Nanobody variants against APE_0207: a design review

The target was the UPF0148 protein APE_0207 from Aeropyrum pernix. Its binding site comprised a β-strand, an acidic helix and neighbouring loops. The structures and outcomes reported here were computed, so they are plausible predictions that no measurement has confirmed.

Target sequence: MGGEGPGSDDIVKKMAQLMMQGAVMLDKTCPADGLPLFKLKTGDVVCPVHGKVVIVASDEEARDVEVEEIIREVRYRAARNVMKGLEEDNVDTVSKWLGVLETAERILAIRRGSRQGQGSVRGEGRESK

Starting nanobody: QVQLVESGGGLVQAGGSLRLSCAASGLVSIISAMAWFRRAPGKEREFVAAIDWSDGPTYYADSVKGRFTISRDHAKNTVSLQMNSLRPEDTAVYYCAAIRLRPPPLSDSKVLTVYWGQGTRVTVSA

Co-folded model of the target and the binder:
């Protein structure tokens, strides 16, 4: 569907498709259009009009989301390059990319620990001010 | 960083009209949409209306359709909410919101950031 200012039939069809695919309608709405948000089995949150969204309250949170996505991509590519090095019997390539993979995993673990460990102490402060 | 200043709130008799205005300043080039929300006493903040910044569609809560009109002034970077046929149930603090939709560099998920105004009070007397 083209989707620009979509008619109510188009929106209803998109919502029905999401629910048929197992998405769960959330009690929160998209700030940009007032429509219900849906959570996919992957954990992604979807607006029927705007697609997949991550809703944040500040520019700092927005940058945190972007950094985390970059680190997840680094992790993915490092793992693939380890496999390529193995196929070529190239110990140097394997060693280098395992190092990158370890670093990416460590960064992601630190970020999870910070969010979990500080939720009650700093969670209400919006992490910034 | 975007700052929003609402104006136009006040006391009005049922059946009357008010026009709210919200001026955006700062990094206004990042705004993708603007919206109005409201919070009535004892209730959660709820969506009222939204408008796409590039002359796209408008959206309205069912409770205000046909009575409220959202509009944008490109030259002044303002959004307005014309509120007609006001009812006592419309009594609330009305908040302007600016919405930024930014695709991250590596995925198809958009980061949606909401910037809130301070609110302007609307009281509709019987």
């Amino acid at each position: 569907m083209g989707g620009e200012g979509p008619g109510s039939d188009d929106i209803v069809k998109k919502m029905a498709q999401l629910m048929m695919q197992g998405a769960v309608m959330l009690d929160k709405t998209c700030p940009a259009d007032g429509l219900p948000l849906f959570k996919l089995k992957t954990g992604d949150v979807v607006c029927p009009v705007h697609g997949k969204v991550v809703i944040v309250a500040s520019d700092e949170e927005a940058r945190d989301v972007e950094v985390e996505e970059i680190i997840r991509e680094v992790r993915y590519r490092a793992a693939r390059n380890v496999m390529k090095g193995l196929e070529e019997d190239n110990v140097d390539t394997v060693s280098k990319w395992l190092g990158v993979l370890e670093t990416a995993e460590r960064i992601l673990a630190i970020r999870r620990g910070s969010r979990q460990g500080q939720g009650s102490v700093r969670g209400e402060g919006r992490e910034s001010k | 960083q975007v700052q929003l200043v609402e104006s136009g709130g006040g006391l009005v008799q049922a059946g009357g009209s008010l026009r709210l205005s919200c001026a955006a300043s700062g990094l206004v080039s990042i705004i993708s949409a603007m919206a109005w929300f409201r919070r009535a006493p004892g209730k959660e903040r709820e969506f009222v209306a939204a408008i796409d910044w590039s002359d796209g569609p408008t959206y309205y809560a069912d409770s205000v359709k046909g009575r409220f009109t959202i509009s944008r002034d490109h030259a002044k970077n303002t959004v307005s909410l014309q509120m007609n046929s006001l009812r006592p149930e419309d009594t609330a603090v009305y908040y302007c919101a600016a919405i930024r939709l930014r695709p991250p560099p590596l995925s198809d998920s958009k980061v949606l950031t909401v910037y809130w105004g301070q609110g302007t009070r609307v009281t509709v007397s019987a």

Numbering runs sequentially along each chain and follows no antibody scheme. At the start, the binder's CDR3 paired its backbone with target strand residues K52, V54 and V56 and lay against the helix from D59 to E73. The binder's framework and CDR2 met the target's P31–G34 loop.

In step 1, where Y59H+V111E+Y115N was made, predicted affinity fell steeply. Binder Y59 had rested on target D33, V111 on target V56, A62 and V65, and Y115 had hydrogen-bonded to target D59. The variant could not be placed reliably and was set aside. Putting a glutamate into a nonpolar patch was a plausible cause, but the edits were not separated.

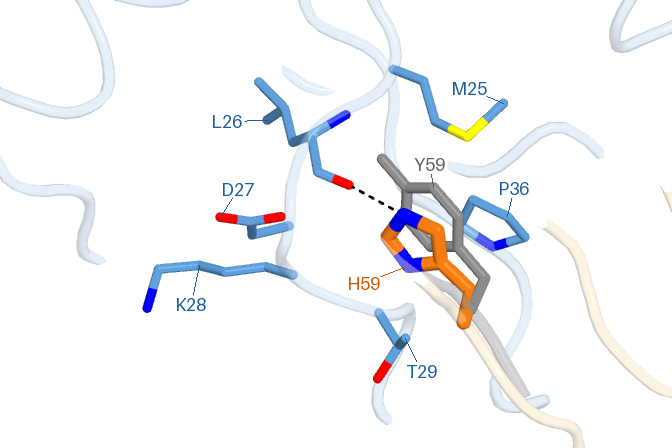
Y59H near target M25–T29 and P36, with the old binder laid onto the new pose; close-ups show the old side chain gray, the new one orange and target residues blue. In every panel, a dashed line is a polar contact in that particular model; the text follows the consensus of the predictions, so the two can differ.

In step 2, the P57T variant was predicted to bind much like the running best. This CDR2 proline had touched target G5, whereas threonine found no stable partner. Elsewhere, gains such as a hydrogen bond from binder Q1 to target D59 may have offset the lost backbone bond between binder V114 and target V56. The starting design was retained.

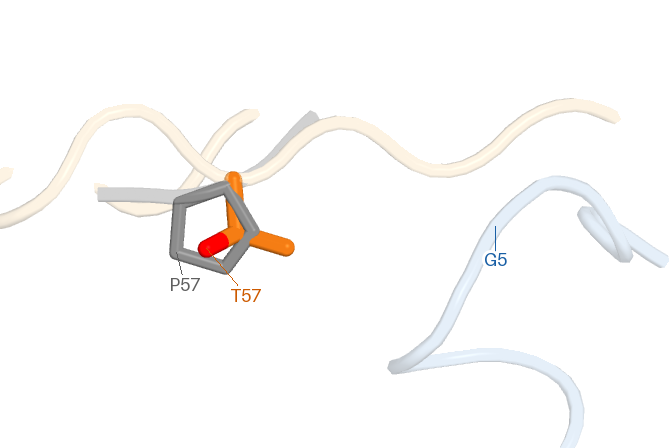
P57T beside target G5.

Against the running best, K110S in step 3 tied on modelled binding and was not kept. Serine gave up the lysine's hydrogen bond to the backbone of target H50 but preserved the main-chain pairing with target K52 and V54. That suggested the position worked mainly through its backbone.

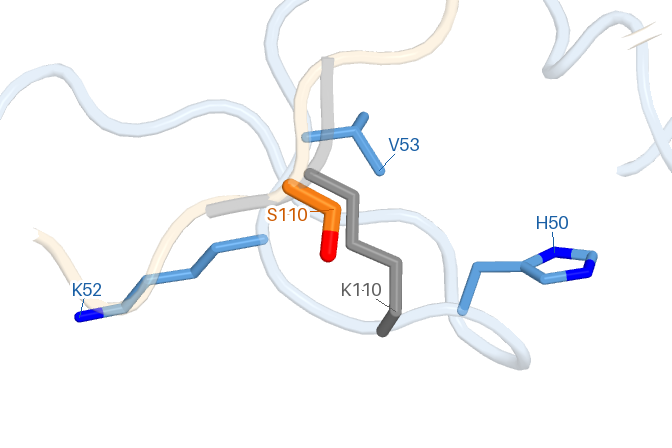
K110S with target H50, K52 and V53.

After L106D in step 4, the binder was expected to bind far more loosely, and the edit was dropped. The CDR3 leucine had lain against target I70 and E73. Aspartate kept E73 and formed a salt bridge with target R77 but lost I70, while binder P104 and P105 also lost their helix contacts. The bridge probably could not repay the loss of nonpolar packing and the arrival of a negative charge among glutamates.

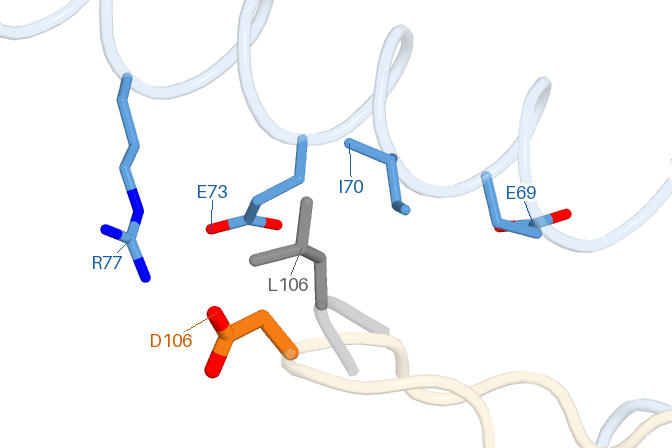
L106D with target E69, I70, E73 and R77.

In step 5, the L101Q+D108Q variant's computed affinity was about the same as that of the running best. Binder L101 had leaned on target H50, and D108 had formed a salt bridge with target K52. The glutamines only grazed those partners, suggesting that neither CDR3 contact was essential. Neither edit was carried forward.

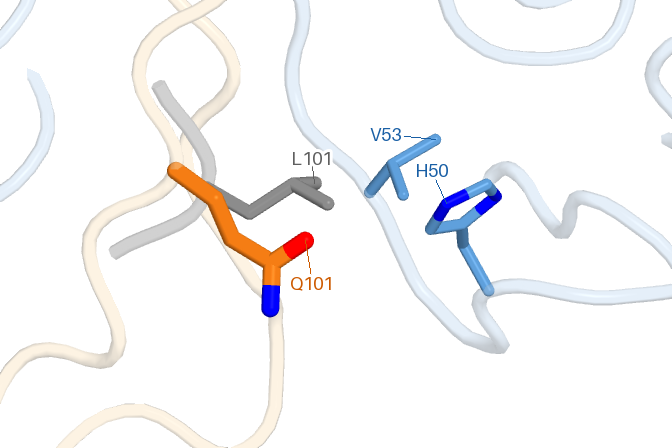
L101Q with target H50 and V53.

Where P104S was made, in step 6, predicted affinity climbed slightly. Proline had simply rested against target E69 on the helix, and serine hydrogen-bonded to it. A hydroxyl suits a carboxylate, which may have outweighed the packing lost between binder P105 and target I70 and between binder V111 and target V56. This became the running best.

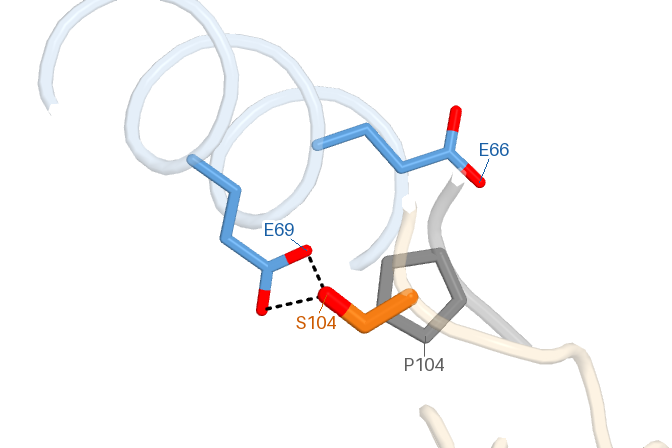
P104S with target E66 and E69.

As for A33V+D108S+V111I in step 7, the variant was predicted to bind slightly more tightly, and all three edits were kept. In CDR1, V33 reached target A32, where alanine had made no lasting contact. Binder S108 gave up the salt bridge to target K52. Binder V111 had by then touched only target A62, and isoleucine extended to V65 and E66 as well. Fuller nonpolar packing could explain the gain, though no single edit could be credited.

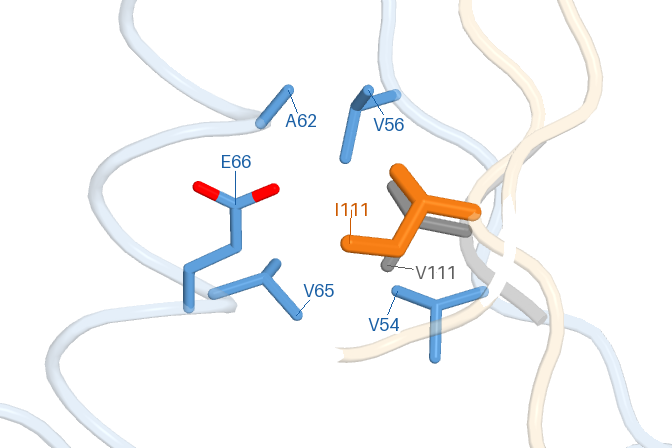
V111I with target V54, V56, A62, V65 and E66.

Against the running best, L112F in step 8 lost slightly on computed binding. Both side chains touched target V53 and I55, and the backbone bonds to target V54 and V56 survived. The ring, however, traded target P31 for C30, A32 and H50. Despite that wider reach, leucine seemed the better fit between loop and strand, and it stayed.

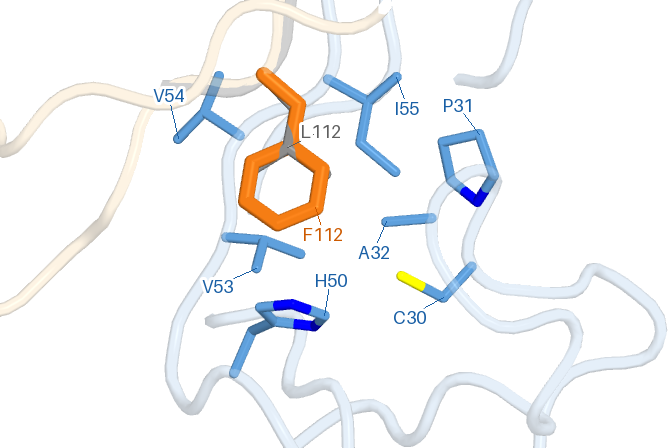
L112F with target C30–A32, H50 and V53–I55.

After P57T+L101I in step 9, the binder was predicted to bind more tightly and became the running best. Binder P57 no longer had a stable partner, but threonine settled against target G5, and neighbouring binder T58 gained hydrogen bonds to the backbone of target G3. Binder I101 only brushed target A32 and H50, where leucine had packed against H50. The new hold on the target's N-terminal loop may have helped. However, P57T alone had been neutral in step 2, so L101I or the intervening edits may have mattered too.

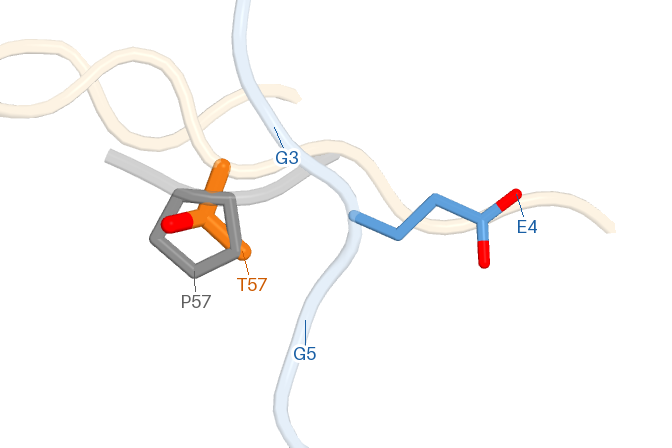
P57T with target G3, E4 and G5.

In step 10, the modelled affinity of V33L+Y59H+V114L was about that of the running best, which stood. Binder L33 still touched target A32, and L114 kept target P31 and the backbone bond to V56. Binder H59 held target D33 but exchanged tyrosine's packing on G5 and P6 for a hydrogen bond to the E4 backbone, while binder T58 lost its bonds to target G3. These changes appeared to balance.

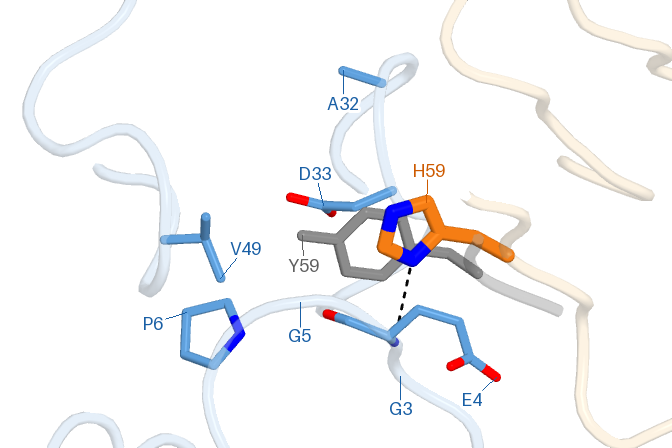
Y59H with target G3–P6, A32, D33 and V49.

Where L106W was made, in step 11, predicted affinity was preserved, and leucine remained. Tryptophan kept target I70 but lost the contact with E73 and the backbone hydrogen bond to E69. Read alongside L106D, this suggested that the position tolerated nonpolar bulk far better than negative charge.

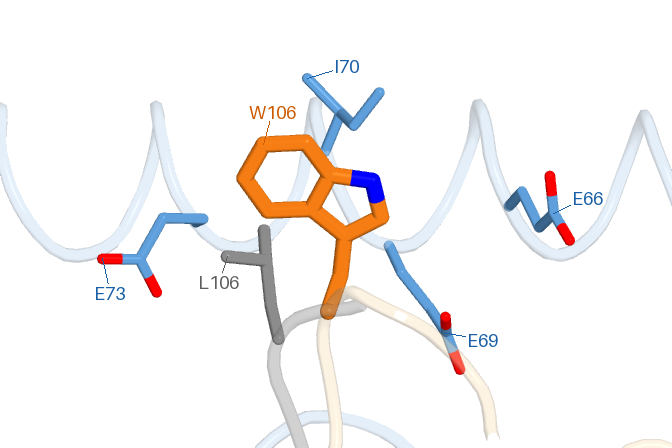
L106W with target E66, E69, I70 and E73.

With T57H in step 12, the binder was expected to bind about as well as the running best. Threonine had rested on target G5, and histidine hydrogen-bonded to the backbone of both E4 and G5. Binder T58 lost its main-chain pairing with target G3, so one hold on this probably flexible loop seemed to replace another. Threonine was retained.

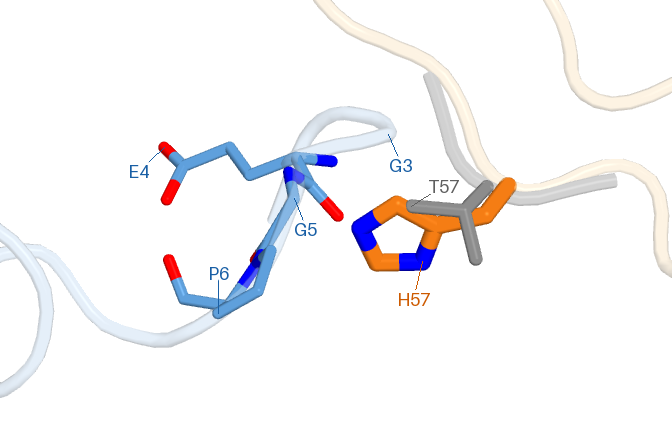
T57H with target G3–P6.

Against the running best, S107G in step 13 won on predicted binding, and it was carried forward. Glycine gave up serine's hydrogen bond to target E69, but binder S108 took over that partner. Binder P105 regained target I70 as L106 left it. Glycine's backbone freedom may have let CDR3 settle more comfortably along the helix.

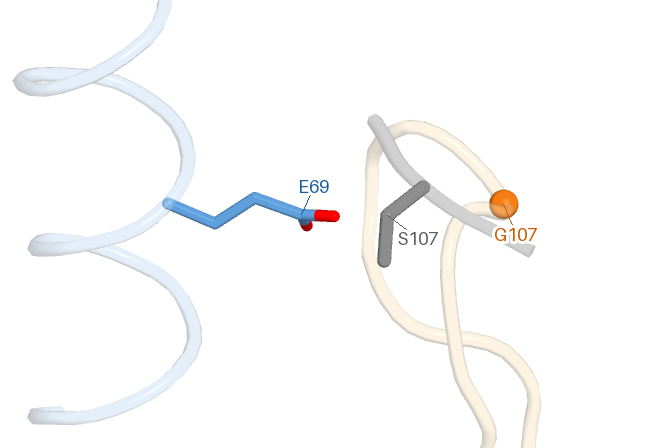
S107G beside target E69.

After Y59I+R102K in step 14, the binder was expected to bind about as before, and neither edit was kept. Lysine preserved arginine's salt bridge with target E66, consistent with either positive side chain serving. Binder I59 kept target D33 but lost G5 and P6, and binder T57 and T58 also shed contacts with that N-terminal loop. The contacts did not clearly explain why this cost so little.

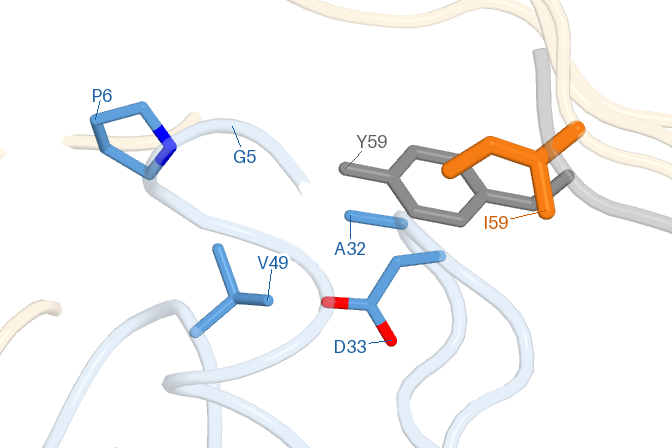
Y59I with target G5, P6, A32, D33 and V49.

In step 15, the S108D+T113I variant's predicted affinity roughly matched that of the running best, which stayed. Aspartate exchanged the hydrogen bond to target E69 for a salt bridge with K52, but came near the like charge of target D44. Isoleucine added target A62 to threonine's contacts with V56 and S58. Repulsion and lost contacts at binder T57 and T58 may have cancelled the gains.

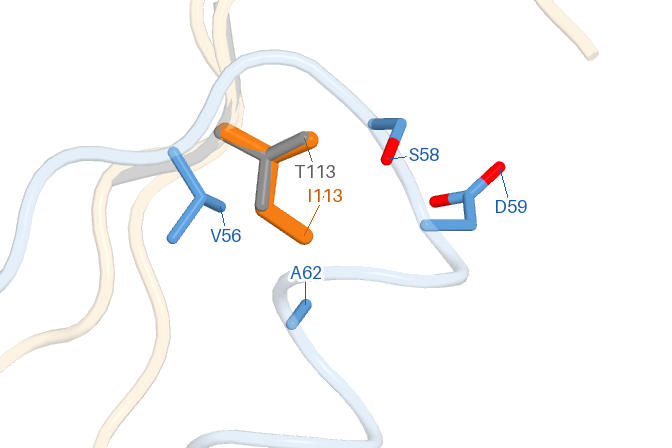
T113I with target V56, S58, D59 and A62.

The best design overall came from step 13 and carried A33V+P57T+L101I+P104S+S107G+D108S+V111I. It was predicted to bind far better than the start, with a confidently modelled interface.

Final sequence: QVQLVESGGGLVQAGGSLRLSCAASGLVSIISVMAWFRRAPGKEREFVAAIDWSDGTTYYADSVKGRFTISRDHAKNTVSLQMNSLRPEDTAVYYCAAIRIRPSPLGSSKILTVYWGQGTRVTVSA

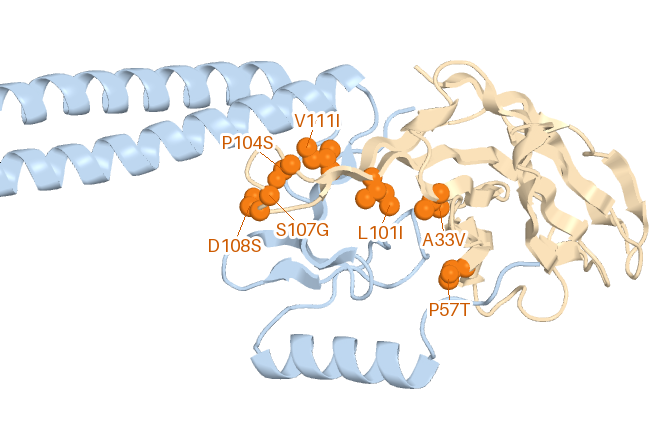
The final complex, with the target pale blue, the binder pale orange and side chains that differ from the start as orange spheres.

The predictions favored a CDR3 whose backbone at 110, 112 and 114 paired with target K52, V54 and V56. Around that pairing they favored nonpolar side chains, with binder I111 against target V65 and E66, and leucine slightly ahead of phenylalanine at 112. Binder V33, F37, F47 and I99 covered the target's P31–G34 loop and Y115 bonded to target D59, although none of these was tested alone.

Along the acidic helix, the favored binder offered serine hydroxyls at 104 and 108 to target E69, with glycine at 107, a nonpolar residue at 106 and a positive one at 102 facing target E66. CDR2 positions 57 and 59 accepted varied side chains, and extra contacts with the target's N-terminus were no dependable gain. The predictions argued most clearly against aspartate at 106 and against Y59H+V111E+Y115N, in which a charge at 111 and the loss of Y115 were the likelier liabilities.